The binder covered a largely helical surface of a type VI secretion system domain-containing protein from Gammaproteobacteria, where leucines and a methionine lay among polar and charged side chains. All structures and effects on binding described here were computed estimates, and none was measured.

Target sequence: QRQADLAAEAAACCAEQGLGAALSLLDERIRRLKEPRERFCAELVLADLLAEEGMKALAAQHYQHLWQESERLGLMQWEPGMVSRLERLGASRRK

Starting binder: MDLSIEDIIPVFRRMIRKFRELNINGGSENVEETIKEFIRLFKKLFRELKRQYEESSGSVTSEEYEEAAKKFDKYERAFIEEIKRFLREVKRRQ

Modelled complex:
Amino acid sequence: QRQADLAAEAAACCAEQGLGAALSLLDERIRRLKEPRERFCAELVLADLLAEEGMKALAAQHYQHLWQESERLGLMQWEPGMVSRLERLGASRRK
Amino acid sequence: MDLSIEDIIPVFRRMIRKFRELNINGGSENVEETIKEFIRLFKKLFRELKRQYEESSGSVTSEEYEEAAKKFDKYERAFIEEIKRFLREVKRRQ
């Protein structure tokens, strides 16, 4: 899926050029993507990167937002595992 | 070093605004931790940019160093302004 390809690209960028470069790459991709589900997936890659870098509260807030967005986009039908993961990750970081 | 401070400032502003709105609309109870993490993220990015600048520059004139310092200062001021806006908006909600 495009999410996995983008995640690998962002991880490689982060390892080779640093977190700032990876964030800039993801921001540009998110801003250029027109399809809401593709943007959702790119936003999830961003949240995962923040979590990996130790920004757990920021990631949790982002996961909570994405969980709410998944309801608006109807993703539970198509991606129930992803939605369940987001619900868990967002809820665990409320404190 | 293809990234510059001018490329990162808009990205960082968009991130802070997004999380500010998430806190206001979502009723986050961890505002203080969110701010601490933004400060940590800023410091990490700032040090990364300085490191990349120093490593990619084989020979840097005093003028080039002063120009970079001004850009880093601009980045820091933009960060502080966004944090102040974040705190004002969150405080109005208690």

Each variant was built on the best design so far, called the template, and compared with it.

## Variant 1: positions 15 and 48

Leucine in place of Met15, with arginine in place of Glu48, was expected to hurt binding. In the binder's first helix, Met15 had touched the target's Leu23 and Leu50; leucine reached only Leu23. In the second helix, Glu48 had hydrogen-bonded to the target backbone at Leu19 and Gly20, whereas arginine found no lasting partner. The binder also shifted.

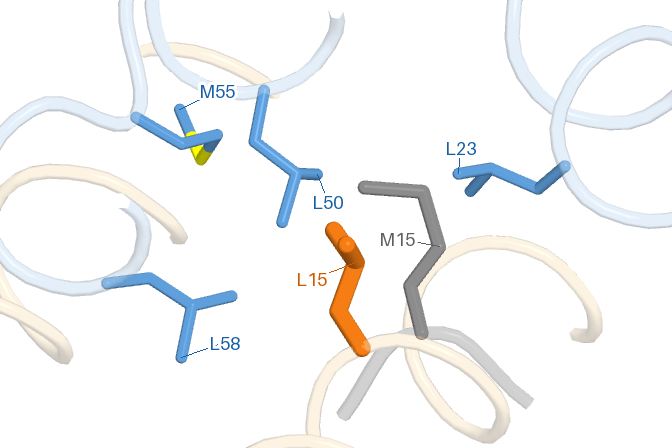
Leucine in place of Met15 near target Leu23, Leu50, Met55 and Leu58, with the old binder overlaid on the new pose (old side chain gray, new orange, target blue). Each close-up shows one of several predicted models, with close polar atoms joined by dashes; the description keeps to bonds found in a majority of the models.

## Variant 2: positions 15 and 44

With asparagine in place of Met15 and histidine in place of Lys44, predicted binding was greatly reduced. No reliable placement emerged. The pair put a polar group where methionine had met target leucines and removed the lysine that paired with target Glu53; either could have mattered.

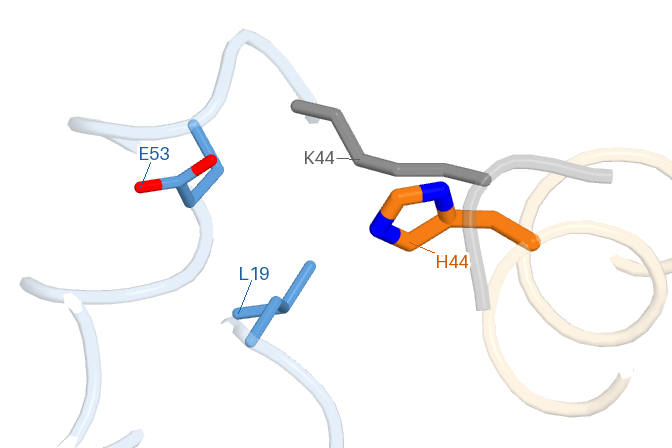
Histidine in place of Lys44, overlaid on the earlier pose beside target Leu19 and Glu53.

## Variant 3: position 37

Aspartate in place of Glu37 was expected to enhance affinity, and this variant became the template. Both second-helix residues hydrogen-bonded to the target backbone at Lys56, Ala57 and Leu58. A helix start like this exposes amide groups that suit a carboxylate, and the shorter side chain may have held them with less flexibility to lose. Binder Arg14 also left target Arg31 and gained a salt bridge to Glu43.

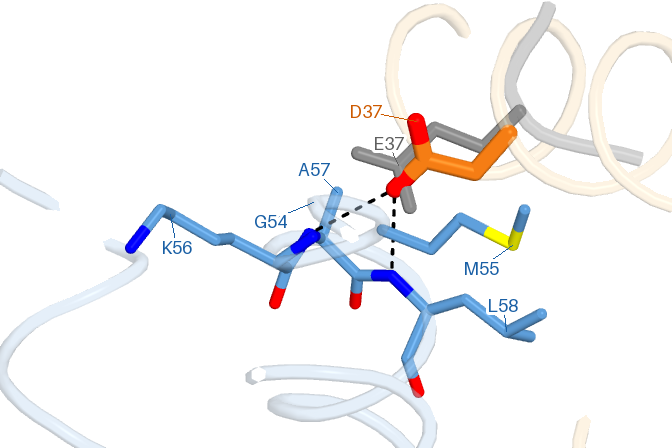
Aspartate in place of Glu37 beside target residues Gly54 to Leu58.

## Variant 4: positions 15 and 44

The calculation strongly disfavored phenylalanine in place of Met15 with proline in place of Lys44. The ring extended beyond target Leu50 to Leu23, Leu46, Leu58 and His62, but proline lost the Glu53 salt bridge and the Leu19 contact. Proline may also have strained the second helix, obscuring the ring's own effect.

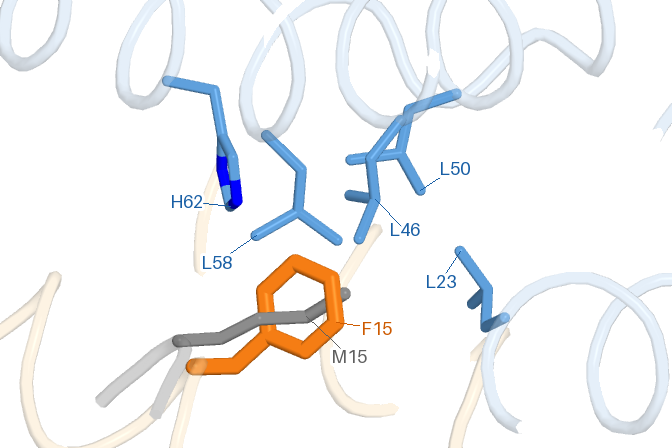
Phenylalanine in place of Met15 among target Leu23, Leu46, Leu50, Leu58 and His62.

## Variant 5: position 11

Alanine in place of Val11 was expected to reduce affinity. The first-helix valine had rested against target Leu23 and Asp27; alanine touched Ser24 and Asp27, probably leaving the leucine less covered.

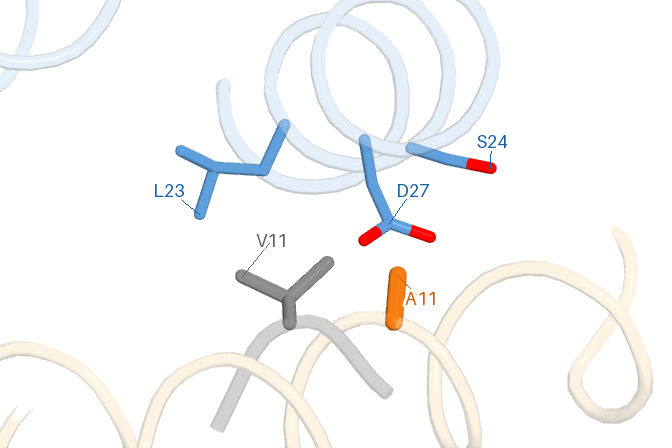
Alanine in place of Val11 near target Leu23, Ser24 and Asp27.

## Variant 6: positions 12 and 22

Leucine in place of Phe12, together with phenylalanine in place of Leu22, greatly improved predicted binding, and both were carried into the template. Position 12 had no persistent target contact before or after. Further along the first helix, Phe22 kept the leucine's contacts with target Gln61, Gln64 and His65 and added Gln68. A broad ring lying across these side chains was a plausible explanation, although neither replacement was tested alone.

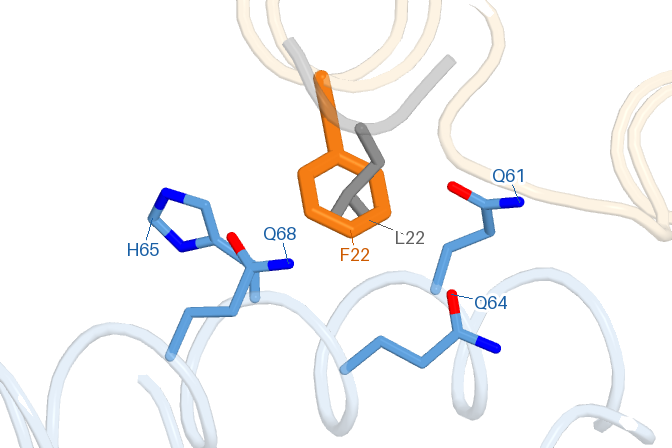
Phenylalanine in place of Leu22 against target Gln61, Gln64, His65 and Gln68.

## Variant 7: positions 3 and 41

Glutamate in place of Leu3 and threonine in place of Leu41 were together expected to hurt badly. The complex could not be modelled with confidence. Leu3, near the binder's amino terminus, had covered target Gly20, and second-helix Leu41 had met Met55, so polar groups were probably unwelcome at one or both sites.

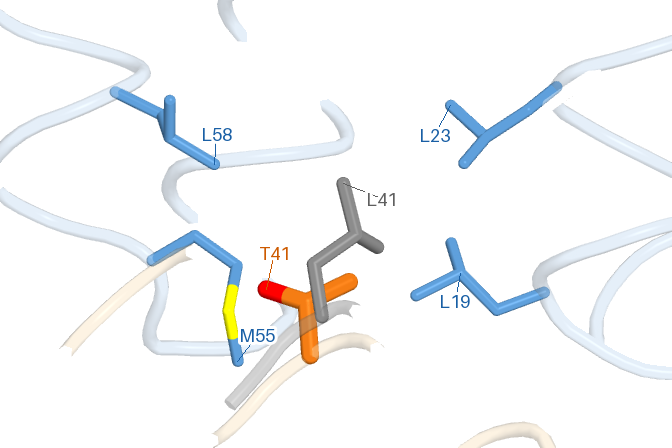
Threonine in place of Leu41, with target Leu19, Leu23, Met55 and Leu58.

## Variant 8: positions 29 and 41

Predicted binding fell sharply with glycine in place of Glu29 and valine in place of Leu41. Loop position 29 only grazed the target in either form, and valine still touched target Met55. These contacts explained little, though glycine can loosen a loop and valine suits helices less well than leucine.

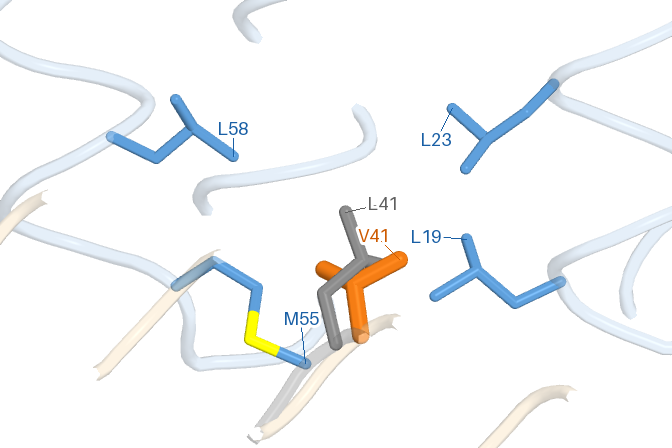
Valine in place of Leu41 near target Leu19, Leu23, Met55 and Leu58.

## Variant 9: position 8

Threonine in place of Ile8 was strongly disfavored by the calculation. Both first-helix residues lay against target Gly20. Glycine's lack of a side chain allows a close approach, and the smaller, more polar threonine presumably covered that spot less well.

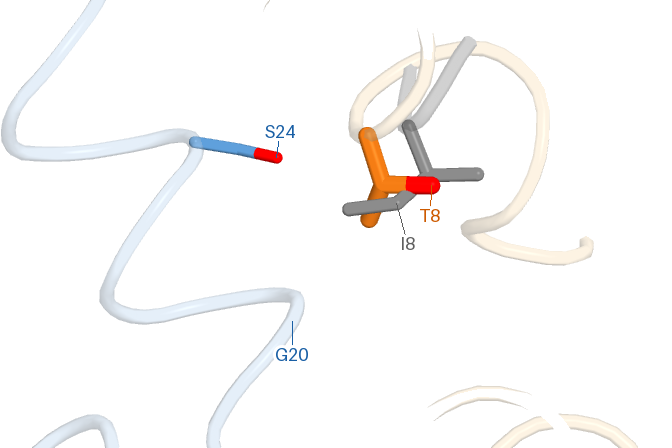
Threonine in place of Ile8 beside target Gly20 and Ser24.

## Variant 10: position 26

Asparagine in place of Gly26 reduced predicted binding. This loop position gained a hydrogen bond to target Gln68, where glycine had made no regular contact. However, binder Val11 lost target Leu23 and Ser24, and binder Met15 lost Leu50, which may have outweighed an exposed hydrogen bond.

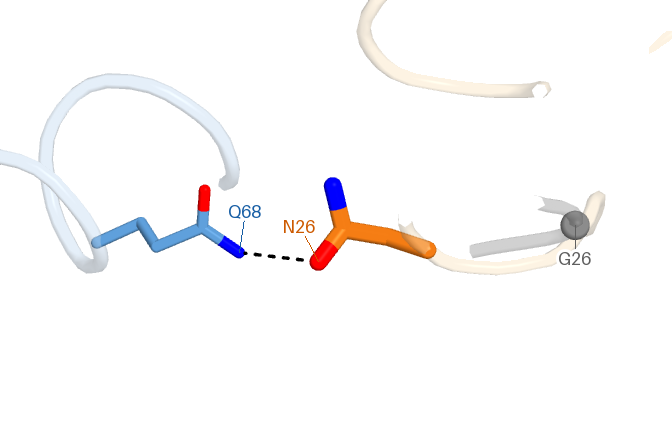
Asparagine in place of Gly26 near target Gln68, with the old binder overlaid on the new pose.

## Variant 11: positions 34 and 48

Valine in place of Thr34, with arginine in place of Glu48, left predicted binding essentially unchanged. In the second helix, valine added target Ala57 to threonine's contacts with Leu58 and Gln61. Arginine gave up glutamate's backbone bonds but formed one to target Gln17. Glu48 was therefore replaceable in this combination.

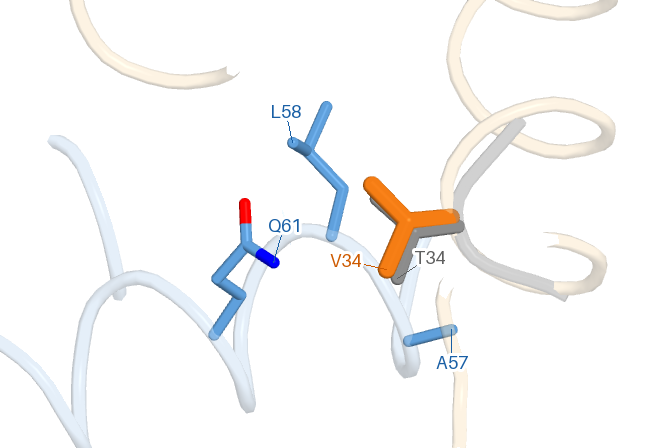
Valine in place of Thr34 beside target Ala57, Leu58 and Gln61.

## Variant 12: positions 4 and 26

Lysine in place of Ser4 and asparagine in place of Gly26 were jointly expected to make little difference. Position 4 remained free of the target, and Asn26 again bonded to target Gln68. Binder Met15 kept its contact this time, perhaps explaining the milder outcome, though the lysine's role was unclear.

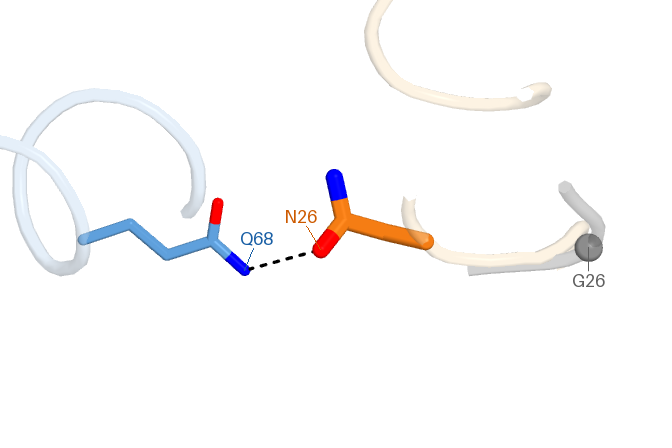
Asparagine in place of Gly26 beside target Gln68, with the old binder superimposed on the new pose.

## Variant 13: positions 25 and 34

The calculation was indifferent to glutamate in place of Asn25 with alanine in place of Thr34. Loop position 25 engaged no target residue either way. Alanine exchanged target Leu58 for Ala57 and kept Gln61, suggesting that threonine's hydroxyl was dispensable.

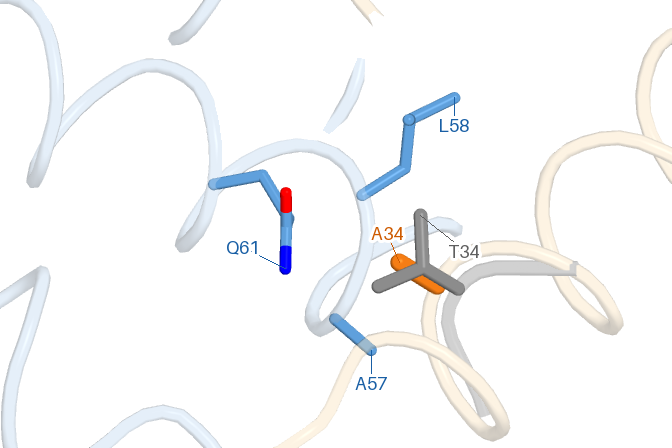
Alanine in place of Thr34 near target Ala57, Leu58 and Gln61.

## Variant 14: positions 45 and 48

Arginine in place of Leu45, with valine in place of Glu48, was expected to reduce affinity severely. No dependable binding arrangement was found. Both original second-helix residues had touched target Leu19. Placing a charge against that leucine, losing glutamate's backbone bonds, or both could have been responsible.

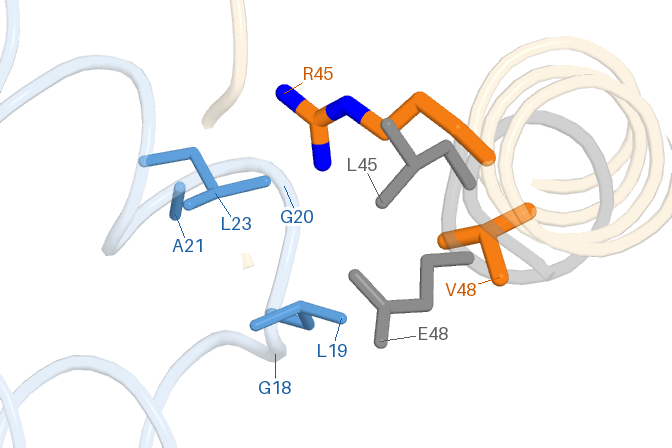
Arginine in place of Leu45 and valine in place of Glu48, with target Gly18 to Ala21 and Leu23.

## Variant 15: position 10

Alanine in place of Pro10 was expected to hurt. Neither residue held a target contact, yet binder Val11 lost target Leu23 and binder Met15 lost Leu50. Proline may have shaped the first helix to present those side chains.

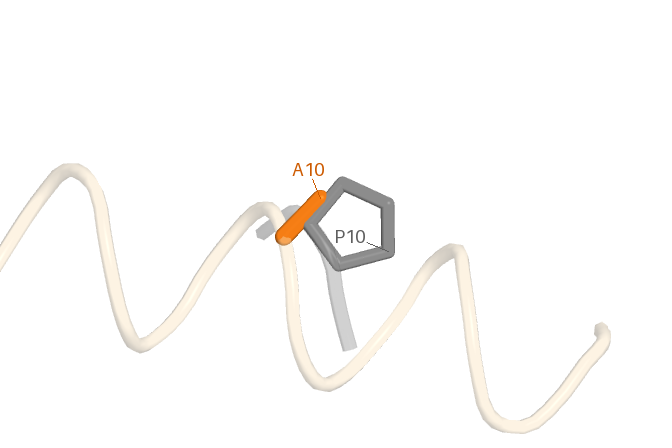
Alanine in place of Pro10, with no target residue near enough to draw.

## Variant 16: positions 30 and 77

Predicted binding was about the same with glycine in place of Asn30 and lysine in place of Arg77. These positions, in a loop and the third helix, had no sustained target contact before or after.

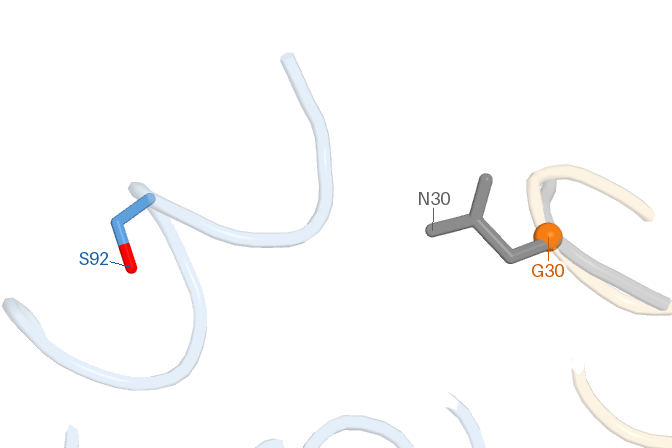
Glycine in place of Asn30, with target Ser92.

## Variant 17: positions 34 and 48

Isoleucine in place of Thr34, with tyrosine in place of Glu48, was disfavored. Isoleucine added target Ala57, while tyrosine traded the backbone bonds at target Leu19 and Gly20 for one at Gln17. Binder Phe22 also lost target Gln64 and Gln68, possibly because the bulkier residues changed the fit.

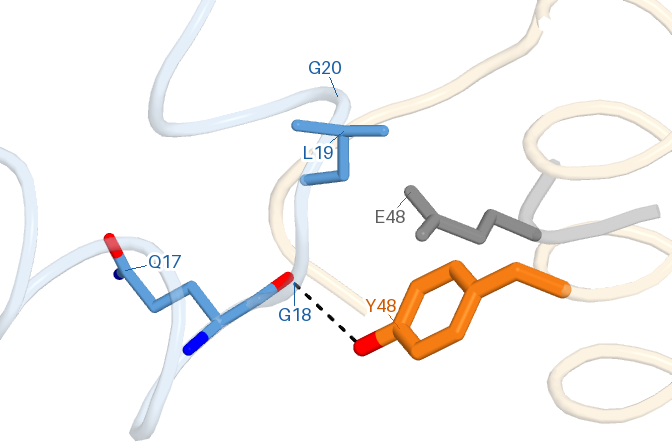
Tyrosine in place of Glu48 beside target Gln17, Gly18, Leu19 and Gly20.

## The resulting design

Variant 6 was the best overall. It carried Leu12, Phe22 and Asp37, and its predicted binding was greatly improved over the start, with a confidently modelled interface.

Final binder: MDLSIEDIIPVLRRMIRKFREFNINGGSENVEETIKDFIRLFKKLFRELKRQYEESSGSVTSEEYEEAAKKFDKYERAFIEEIKRFLREVKRRQ

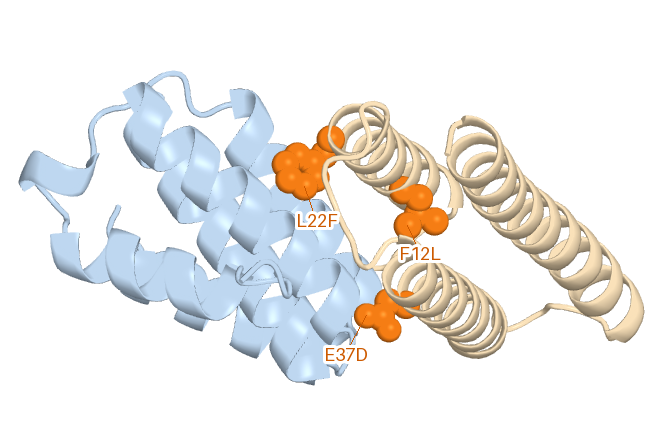
The final complex, with the target pale blue, the binder pale orange and the replaced side chains as orange spheres.

The predictions favored a nonpolar core: binder Ile8 over target Gly20, Val11 against Leu23, and Met15, Leu41 and Leu45 against Leu50, Met55 and Leu19, respectively. Evidence for the last three came only from paired replacements. Around this core, they favored a short carboxylate at binder position 37 to meet the target backbone, and an aromatic ring at 22, accompanied by Leu12, along the target's glutamine-rich helix. Binder Glu48 bonded to another stretch of target backbone, though arginine was tolerated alongside Val34, and position 34 accepted small side chains.

The calculations argued against shrinking the core residues or making them polar, against removing the binder's Pro10 or the pairing of Phe15 with Pro44, and against gaining a peripheral hydrogen bond at the expense of nonpolar contact.